# An antibody Fv against a plant uL30-like domain

Let's begin with the starting design, an antibody Fv whose heavy and light loops sat across a largely helical, positively charged face of its target. That target was a seed plant protein containing the ferredoxin-like fold of large ribosomal subunit protein uL30.

Target sequence: MSAVSELDFVRMKNRVKLRKSTLSNPESKLLFVIRIHGSKDMHPRTRKTLHLLRLRQIFDGVFLKANQATLNMLLRVEPFVTYGYPNLKNVKELVYKKGTGKVDKQRVPLTDNNLIEQALGSHGVICLEDIVHEIATVGPHFKETTSFLYPFKLKKPEDGVLHKKKRPYKDGGDTGNREDKINDLISMMN

Starting design: VH: EVQLVQSGAEVKKPGASVKVSCKASGYDFIDVLYHWVRQAPGQGLEWIGYILLAFDLETYRRKFQGRVTMTADTSTSTVYMELSSLRSEDTAVYYCAREDEDIEDIGFAYWGQGTLVTVSS VL: DVQVTQSPSSLSASVGDRVTITCRSSQSLTDEDGINYLSWYLHKPGKAPQLLIYEASNRASGVPDRFSGSGSGTDFTLTISSLQPEDFATYYCQQHYDDPLTFGQGTKVEIK

Predicted starting complex, target first:
């Protein structure tokens, strides 16, 4: 009885918060988002939003185009993620080190440019550097390029790096927008 | 209670377009996924895609990419699916469906009555 | 794309029979928290599909308790413990793990 009532209350608050939110313009067109918390005590709507972002497992990371819609999604999942503005070095290092693509419904390392050309060649993306370019510049084929890639499976950071889980980064915790500081975290987790 | 009411049957010629409407009743129109599913004669159910207004998301099955467009009108709580360049193989009953926003978010809890689209020369 | 395949494609049964339909996925539909992204539907000609089971094992609102679902990973089962006259229909499984949200090919349950 009370568990259902609490879920209904959380859903009501989430709906009102989402509809009333105004988000500041981001400093960058590109975001990198890392899921840092599991599913414990997660509202079903929040879980659905993480699913839509393809953040299914703790320490999965994805690139997102920064716009009002994606910022609204990030607001809903904020307690479970951290994100910010990846620099070119980290975009390149993520793609080269941990990049995997969808080849015949399997996760395949991007070691052969022929696989990239088969999947993305119709969009002019034929090699790993083209993937990095499309992501870093948020190019015209960003959606197709990021959809070809599986979410990045990052390693757990060392103890002490993530320890204030329930507070936003701006308040001394771990979650939400950490702007350029995401690059320090990416370097530790890549 | 949630109700989905679709527009009436359509007869179209090859090469034309069709726009099917799905009027939703109940609350929370903006923050709910609306899916479209079709069934051709003698065939199974085929998922076409979804729209979610809260995040400006539209996702289409690859075979329909470039021919399907999903839109919505918040003032009338209506979602639309437009399918262009119609072929005889597009003859089917088209359904709108939505997920339950509570605990049944893995499954289409609510369905429209269906709209028959017939494509004949 | 994630494929789901139902077995059997059709079956004949009598009122009161126990009926079992299986759904096999080309990849696991179970996430790390144990959530199964699989639903079951009943569909009769001229009517909209009806959700029977969500998350592989949970009955949807208003669904009689003779319907049960089970399974995890790649293998899932819908069971009708005692078939009733209104249960003669086509049954579909659907995976919700990855887009596109694919349906099984259907299992037609006919009166014997």
């Amino acid at each position: 009885m009370s568990a259902v009532s609490e879920l209904d209350f959380v859903r009501m608050k989430n709906r009102v918060k989402l509809r009333k939110s105004t988000l500041s313009n981001p400093e960058s067109k590109l975001l990198f988002v890392i899921r840092i918390h599991g599913s414990k005590d997660m509202h079903p709507r929040t879980r659905k939003t993480l699913h839509l972002l393809r953040l299914r497992q703790i320490f999965d990371g994805v690139f997102l185009k920064a716009n009002q819609a994606t910022l609204n999604m990030l607001l809903r999942v904020e307690p479970f993620v951290t994100y910010g503005y990846p620099n070119l070095k980290n975009v390149k290092e993520l793609v080269y080190k941990k990049g995997t693509g969808k080849v015949d419904k399997q996760r395949v390392p991007l070691t052969d440019n022929n696989l990239i050309e088969q999947a993305l060649g119709s969009h002019g993306v034929i090699c790993l550097e083209d993937i990095v370019h499309e992501i870093a510049t948020v190019g015209p084929h960003f959606k197709e390029t990021t959809s070809f890639l599986y979410p990045f499976k990052l390693k757990k950071p060392e103890d002490g790096v993530l320890h204030k889980k329930k507070r936003p980064y701006k308040d001394g915790g771990d979650t939400g927008n950490r702007e350029d500081k995401i690059n320090d975290l990416i370097s530790m987790m890549n | 209670e949630v109700q989905l009411v679709q527009s009436g049957a359509e007869v179209k010629k090859p090469g034309a377009s069709v726009k099917v409407s799905c009027k939703a009743s109940g609350y929370d129109f903006i923050d709910v996924l609306y899916h479209w599913v079709r069934q051709a004669p003698g065939q199974g159910l085929e998922w076409i895609g979804y729209i979610l207004l809260a995040f400006d998301l539209e996702t289409y099955r690859r075979k329909f990419q470039g021919r399907v467009t999903m839109t919505a009108d918040t003032s009338t709580s209506t979602v639309y699916m437009e399918l262009s360049s119609l072929r005889s193989e597009d003859t089917a009953v088209y359904y709108c469906a939505r997920e339950d926003e509570d605990i049944e978010d893995i499954g289409f809890a609510y369905w429209g009555q269906g709209t028959l689209v017939t494509v004949s020369s | 794309d994630v494929q789901v395949t139902q077995s059997p494609s059709s079956l004949s049964a009598s009122v009161g029979d126990r009926v079992t339909i299986t759904c096999r996925s080309s990849q696991s539909l179970t996430d790390e928290d144990g959530i199964n992204y699989l639903s079951w539907y009943l569909h009769k000609p001229g009517k909209a599909p009806q959700l029977l089971i969500y998350e592989a094992s949970n009955r949807a609102s208003g669904v009689p308790d003779r319907f049960s679902g089970s399974g995890s990973g790649t293998d899932f089962t819908l069971t009708i413990s005692s078939l009733q006259p209104e249960d003669f229909a086509t049954y579909y499984c659907q995976q919700h793990y990855d887009d596109p949200l694919t349906f099984g090919q259907g299992t037609k349950v006919e009166i014997k």

However plausible they seem, the structures and binding effects here were all computed, and none was measured. Numbering runs sequentially along each chain, not by an antibody scheme.

On the heavy side, Asp28, Asp31 and Glu101 formed salt bridges with target Arg45, and heavy Asp31 also reached target Arg76. Heavy Leu33 and Glu99 met target Lys48. Nearby, heavy Tyr50, Phe55 and Leu57 covered a patch that included target Leu52 and Met73. On the light side, CDR-L1 and CDR-L3 gathered around target Ser39, His51 and the loop from Arg56 to Ile58.

Each trial made one or two replacements in the best design so far, which we'll call the parent.

## Trial 1: heavy F55S and D102P

Here heavy F55S with D102P lowered predicted binding, and the parent stayed. The ring of heavy Phe55, in CDR-H2, had rested against target Thr49, Asn72, Met73 and Arg76, while heavy Asp102, in CDR-H3, had no lasting partner. The variant could not be placed reliably. Serine may have left the patch uncovered, or proline may have bent its loop; we can't separate the two.

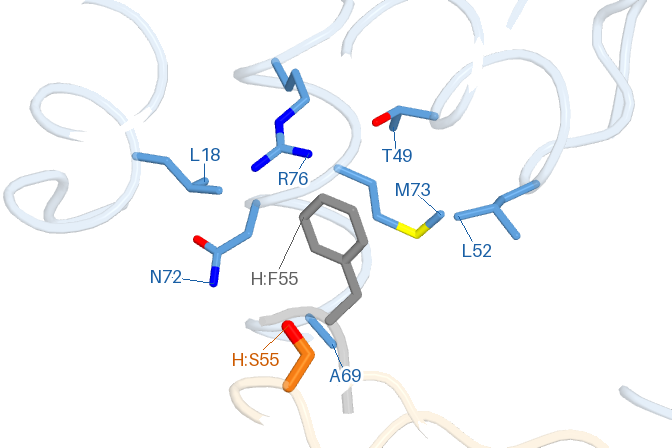
Heavy F55S laid onto the parent's pose near target Thr49, Asn72, Met73 and Arg76, with the old side chain gray, the new one orange and target residues blue. Each close-up shows one of several predicted models, with close polar atoms joined by dashes; the text goes by what most predictions agree on, which may be fewer bonds.

## Trial 2: heavy F55R and E101W

Against the target, the variant with heavy F55R and E101W was predicted to perform worse than the parent. Its pose was uncertain. Arginine put a charge where the ring had been, on an already positive surface, and tryptophan removed the acid that had paired with target Arg45. Either could have hurt.

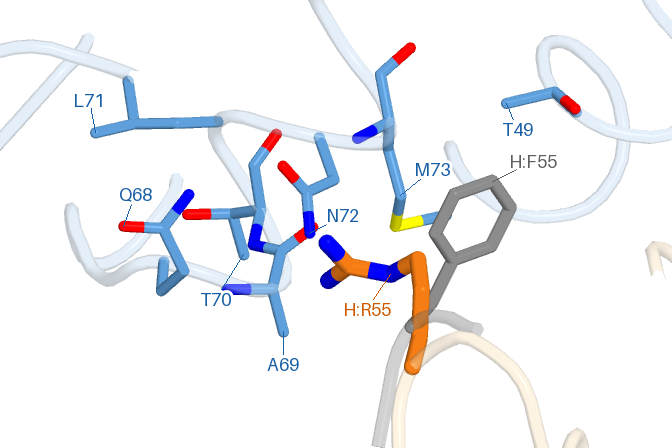
Heavy F55R laid onto the parent's pose, beside target Thr49, Ala69, Asn72 and Met73.

## Trial 3: heavy L57T and light Y97S

Under heavy L57T and light Y97S, modelled binding was far worse, with no dependable pose. Heavy Leu57 had leaned on target Met73. Light Tyr97 had lain against target Arg56 and made backbone hydrogen bonds to target His51 and Arg56. Both replacements were smaller and polar, so lost packing was a likely cause, though we can't say which mattered more.

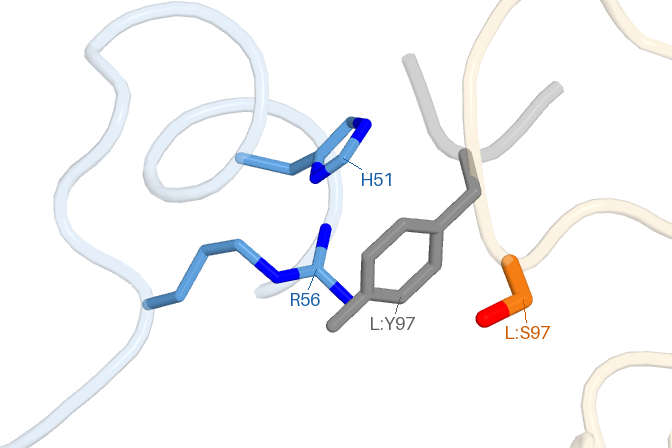
Light Y97S with target His51 and Arg56.

## Trial 4: heavy D28E and D102H

Heavy D28E with D102H weakened predicted binding and left the pose unresolved. In CDR-H1, glutamate kept the charge that had bridged to target Arg45, but its extra length may have spoiled the geometry. Histidine, meanwhile, took an acid out of CDR-H3, and even an unpaired acid can help attract a basic surface.

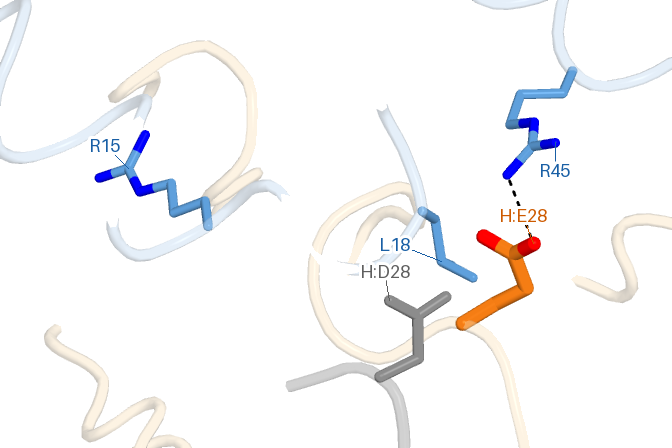
Heavy D28E with target Arg15, Leu18 and Arg45.

## Trial 5: heavy Y50M

Heavy Y50M was predicted to make the Fv a far looser binder than the parent. Notice that this was a single replacement. Heavy Tyr50, in CDR-H2, had pressed against target Leu52, and with methionine no convincing pose emerged. Hydrophobicity alone apparently wasn't enough; the rigid ring may have both fitted the leucine and supported neighbouring loops.

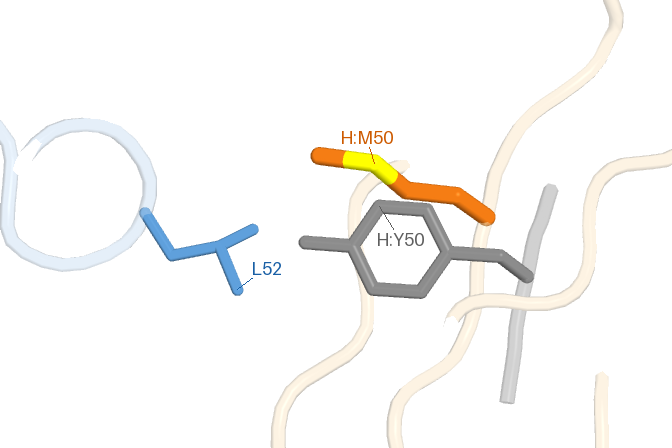
Heavy Y50M with target Leu52.

## Trial 6: heavy E104S

Here heavy E104S raised predicted binding, and the variant became the parent. The glutamate, in CDR-H3, had made no stable contact, and serine only grazed target Pro44 and Arg47. But the Fv shifted, and heavy Asp105 and light Glu55 gained salt bridges to target Arg47, although heavy Arg98 came near the similarly charged target Arg45. Perhaps trimming an unpaired side chain let better placed acids engage.

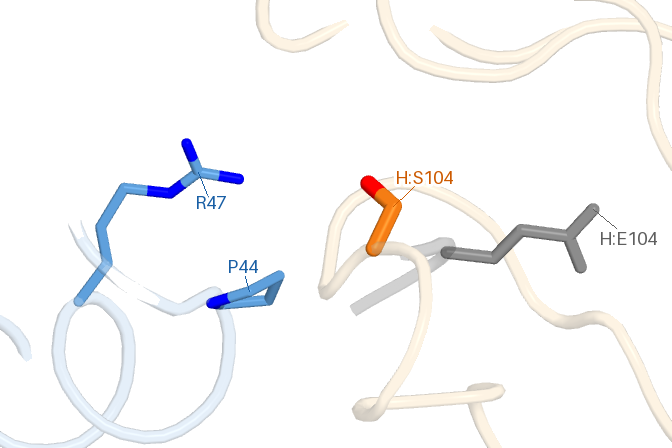
Heavy E104S with target Pro44 and Arg47.

## Trial 7: light H96S

Against the target, the light H96S variant performed about on par with the parent in the predictions, and was not kept. Light His96, in CDR-L3, had begun with a backbone hydrogen bond to target His51, but in this parent it had no steady partner. Serine just brushed that histidine. As the pose moved, CDR-H3 gained backbone hydrogen bonds to target Lys48, while heavy Asp105 lost its bridge to target Arg47. Gains and losses may have cancelled.

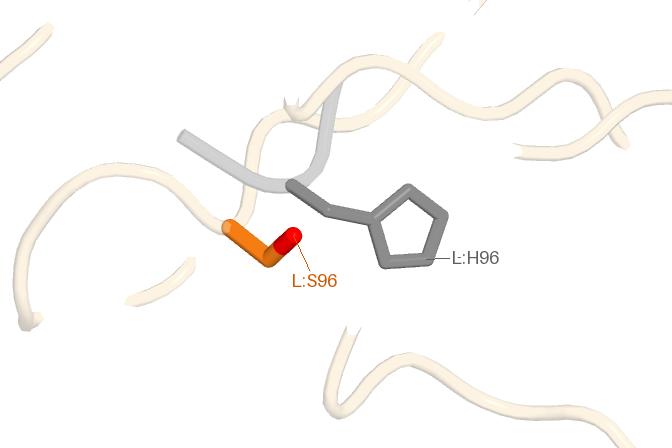
Light H96S, with no target residue close enough to be drawn.

## Trial 8: light E32S

Light E32S left computed binding essentially unchanged, so the parent stayed. Light Glu32, in CDR-L1, had rested on target Gln57, which serine scarcely reached. The glutamate had formed no salt bridge, which may explain why it was so little missed.

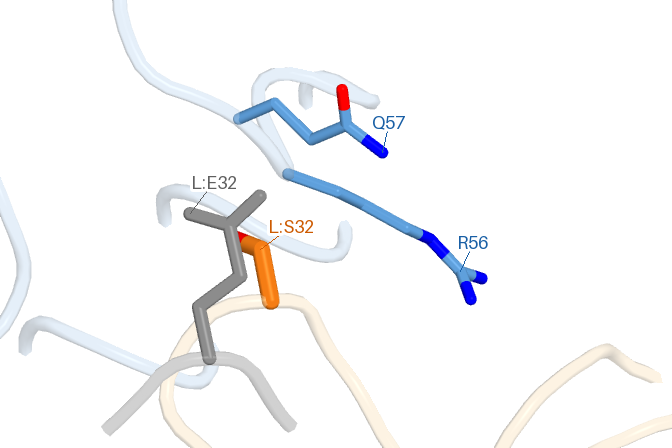
Light E32S with target Arg56 and Gln57.

## Trial 9: heavy D56L

Heavy D56L made the Fv, by prediction, neither appreciably tighter nor looser, and was set aside. Heavy Asp56, in CDR-H2, had only skimmed target Ala69. The pose shifted, but leucine found no lasting contact, so its hydrophobic surface presumably had nothing to bury against.

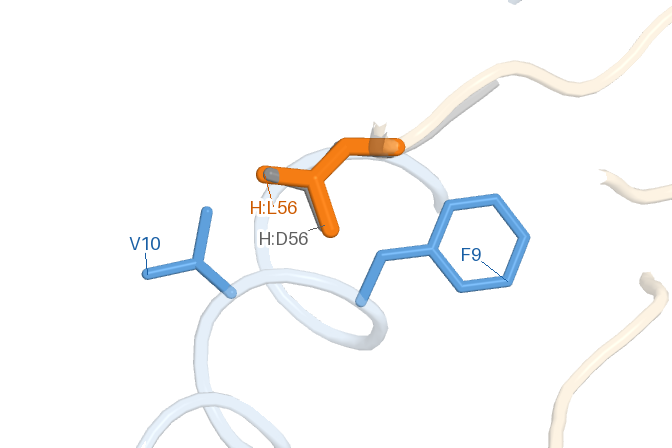
Heavy D56L, with the parent laid onto the new pose, near target Phe9 and Val10.

## Trial 10: heavy A54K

Under heavy A54K, predicted binding was better, and this became the parent. Heavy Ala54, in CDR-H2, had made glancing contact with target Ala69 and Asn72. Lysine lay against target Arg76, positive beside positive, so charge doesn't explain the result. Packing by its long hydrocarbon stem may have outweighed the repulsion, and light Glu32 also regained a hydrogen bond to the backbone of target Ile58. Heavy Arg98 no longer crowded target Arg45, but that had happened in the previous three trials without a net gain.

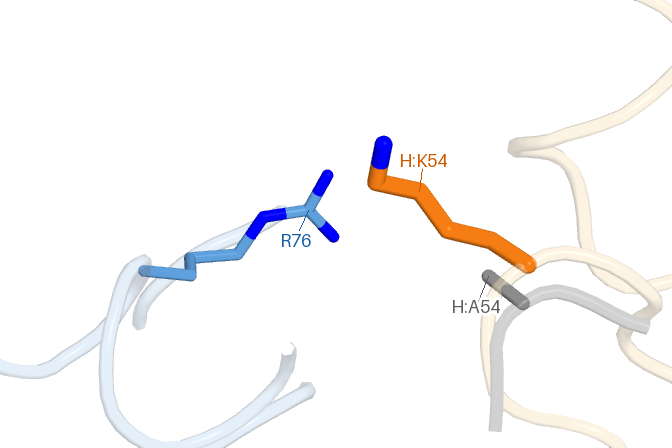
Heavy A54K with target Arg76.

## Trial 11: heavy E58I and D105S

Here heavy E58I with D105S raised predicted binding, and both were carried forward. Heavy position 58, in CDR-H2, had no persistent contact before or after. In CDR-H3, heavy Ser105 kept the packing against target Lys48 but gave up the bridge to target Arg47.

Now follow that arginine. It also parted from light Glu55, and paired instead with light Asp31 and Asp33, while light Tyr97 settled against target His51. The new partners may have suited it better, though neither replacement was tried alone.

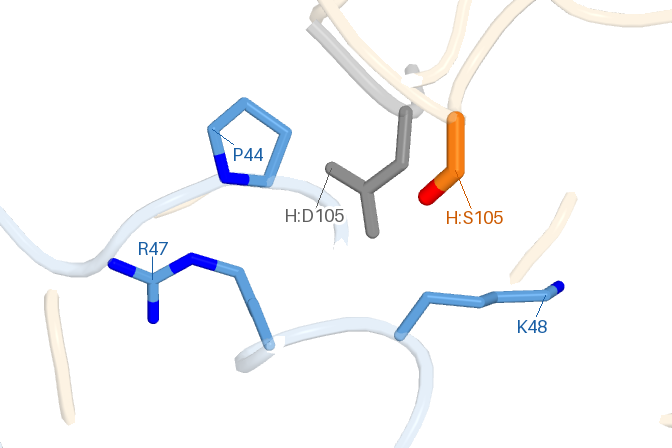
Heavy D105S with target Pro44, Arg47 and Lys48.

## Trial 12: light D98R

Against the target, the light D98R variant was predicted to perform far worse than the parent. Light Asp98, in CDR-L3, had formed a salt bridge with target Arg56. Reversing its charge probably turned attraction into repulsion, and no reliable pose remained. Unlike heavy A54K, this replacement added a positive charge at the cost of an existing pair.

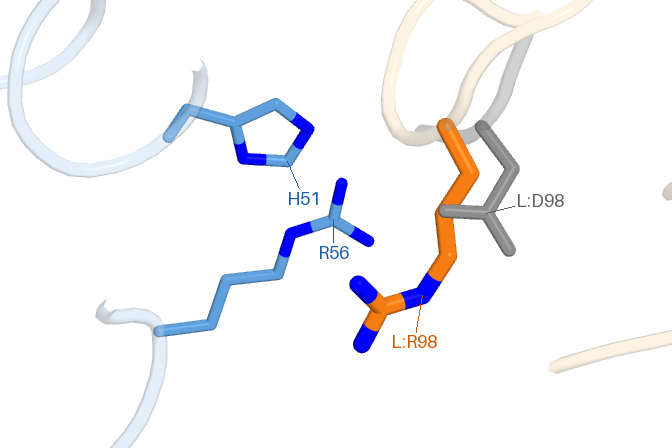
Light D98R laid onto the parent's pose, beside target His51 and Arg56.

## Trial 13: heavy D31Y and L33F

Under heavy D31Y and L33F, computed binding was far worse, and the Fv's placement was unclear. Both sat in CDR-H1, where heavy Asp31 had bridged target Arg45 and Arg76, and heavy Leu33 had lain along target Lys48. Tyrosine removed the charge, and phenylalanine may have crowded the lysine. Either or both could have been responsible.

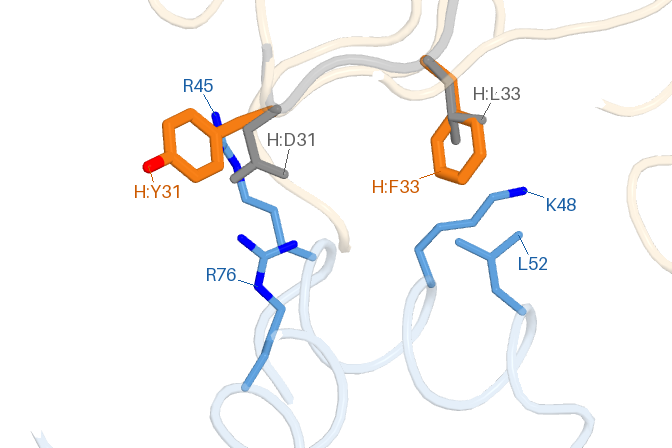
Heavy D31Y and L33F laid onto the parent's pose, with target Arg45, Lys48, Leu52 and Arg76.

## Trial 14: light Y37K

Light Y37K greatly weakened predicted binding. The tyrosine, in CDR-L1, had sat against target His51, and the variant had no trustworthy pose. Lysine offered no flat ring, and it may also have been repelled by nearby target Arg47.

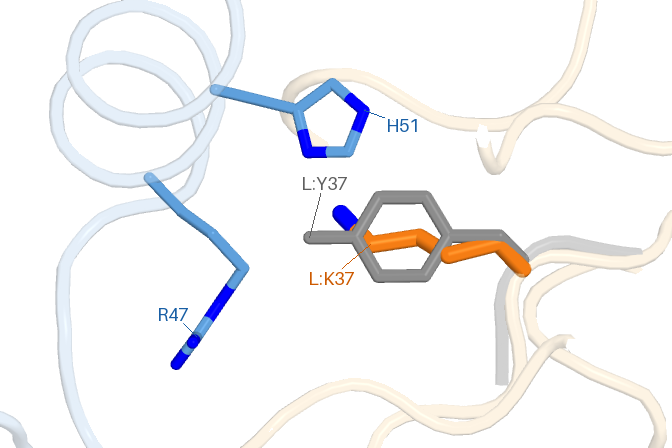
Light Y37K laid onto the parent's pose, near target Arg47 and His51.

## Trial 15: heavy F55P

Heavy F55P was predicted to make the Fv a far looser binder, so the parent stood. Proline kept none of the ring's contacts with target Thr49, Asn72, Met73 and Arg76. The pose shifted, and new light chain contacts with target Gly38, Arg56 and Gln57 did not compensate. Proline may have distorted CDR-H2, but loss of the ring was the explanation that also fitted the serine and arginine variants.

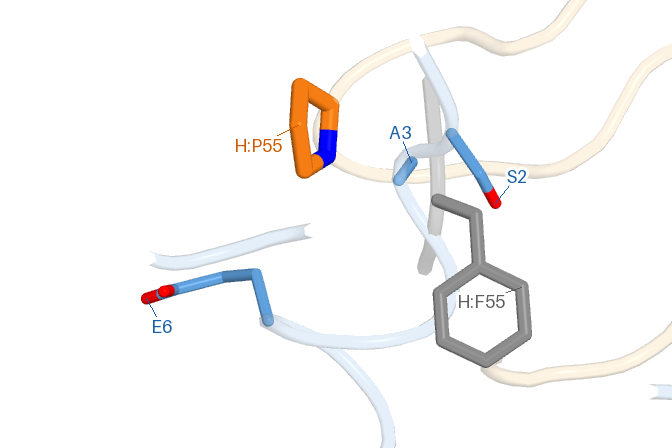
Heavy F55P, with the parent laid onto the new pose, near target Ser2, Ala3 and Glu6.

## The final design: heavy A54K, E58I, E104S and D105S

The best design overall came from trial 11. It carried these four heavy replacements with an unchanged light chain, and was predicted to bind far better than the start, through a confidently modelled interface.

Final design: VH: EVQLVQSGAEVKKPGASVKVSCKASGYDFIDVLYHWVRQAPGQGLEWIGYILLKFDLITYRRKFQGRVTMTADTSTSTVYMELSSLRSEDTAVYYCAREDEDISSIGFAYWGQGTLVTVSS VL: DVQVTQSPSSLSASVGDRVTITCRSSQSLTDEDGINYLSWYLHKPGKAPQLLIYEASNRASGVPDRFSGSGSGTDFTLTISSLQPEDFATYYCQQHYDDPLTFGQGTKVEIK

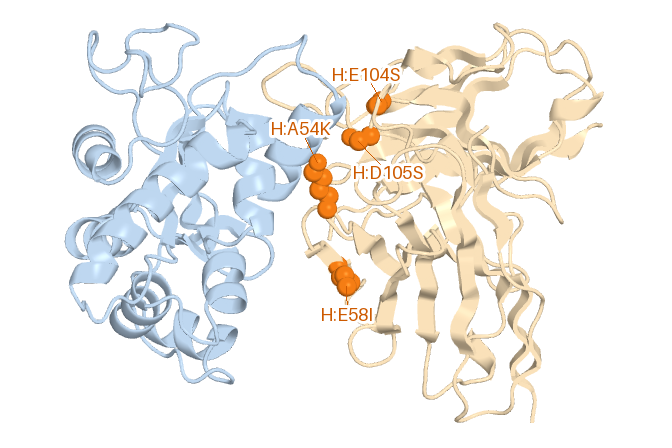
The whole final complex, with the target pale blue, the binder pale orange and the side chains that differ from the start as orange spheres.

So what did this target want from a binder? First, the predictions favored acids placed to meet its arginines: heavy Asp28 and Asp102 at target Arg45, heavy Asp31 between target Arg45 and Arg76, light Asp31 and Asp33 at target Arg47, and light Asp98 at target Arg56. Of these, only light Asp98 was tested alone.

Second, they favored aromatic rings at heavy 50, heavy 55 and light 37, around the helical surface bearing target His51, Leu52 and Met73. Paired replacements suggested, less firmly, keeping heavy Leu33, heavy Leu57 and light Tyr97.

Third, not every acid helped. The predictions favored a small serine at heavy 104, lysine at heavy 54, and heavy Ile58 with Ser105 as a pair, while heavy 56, light 32 and light 96 tolerated the replacements tried. What they argued against most clearly was giving up those aromatic rings or turning a salt-bridged acid into a base.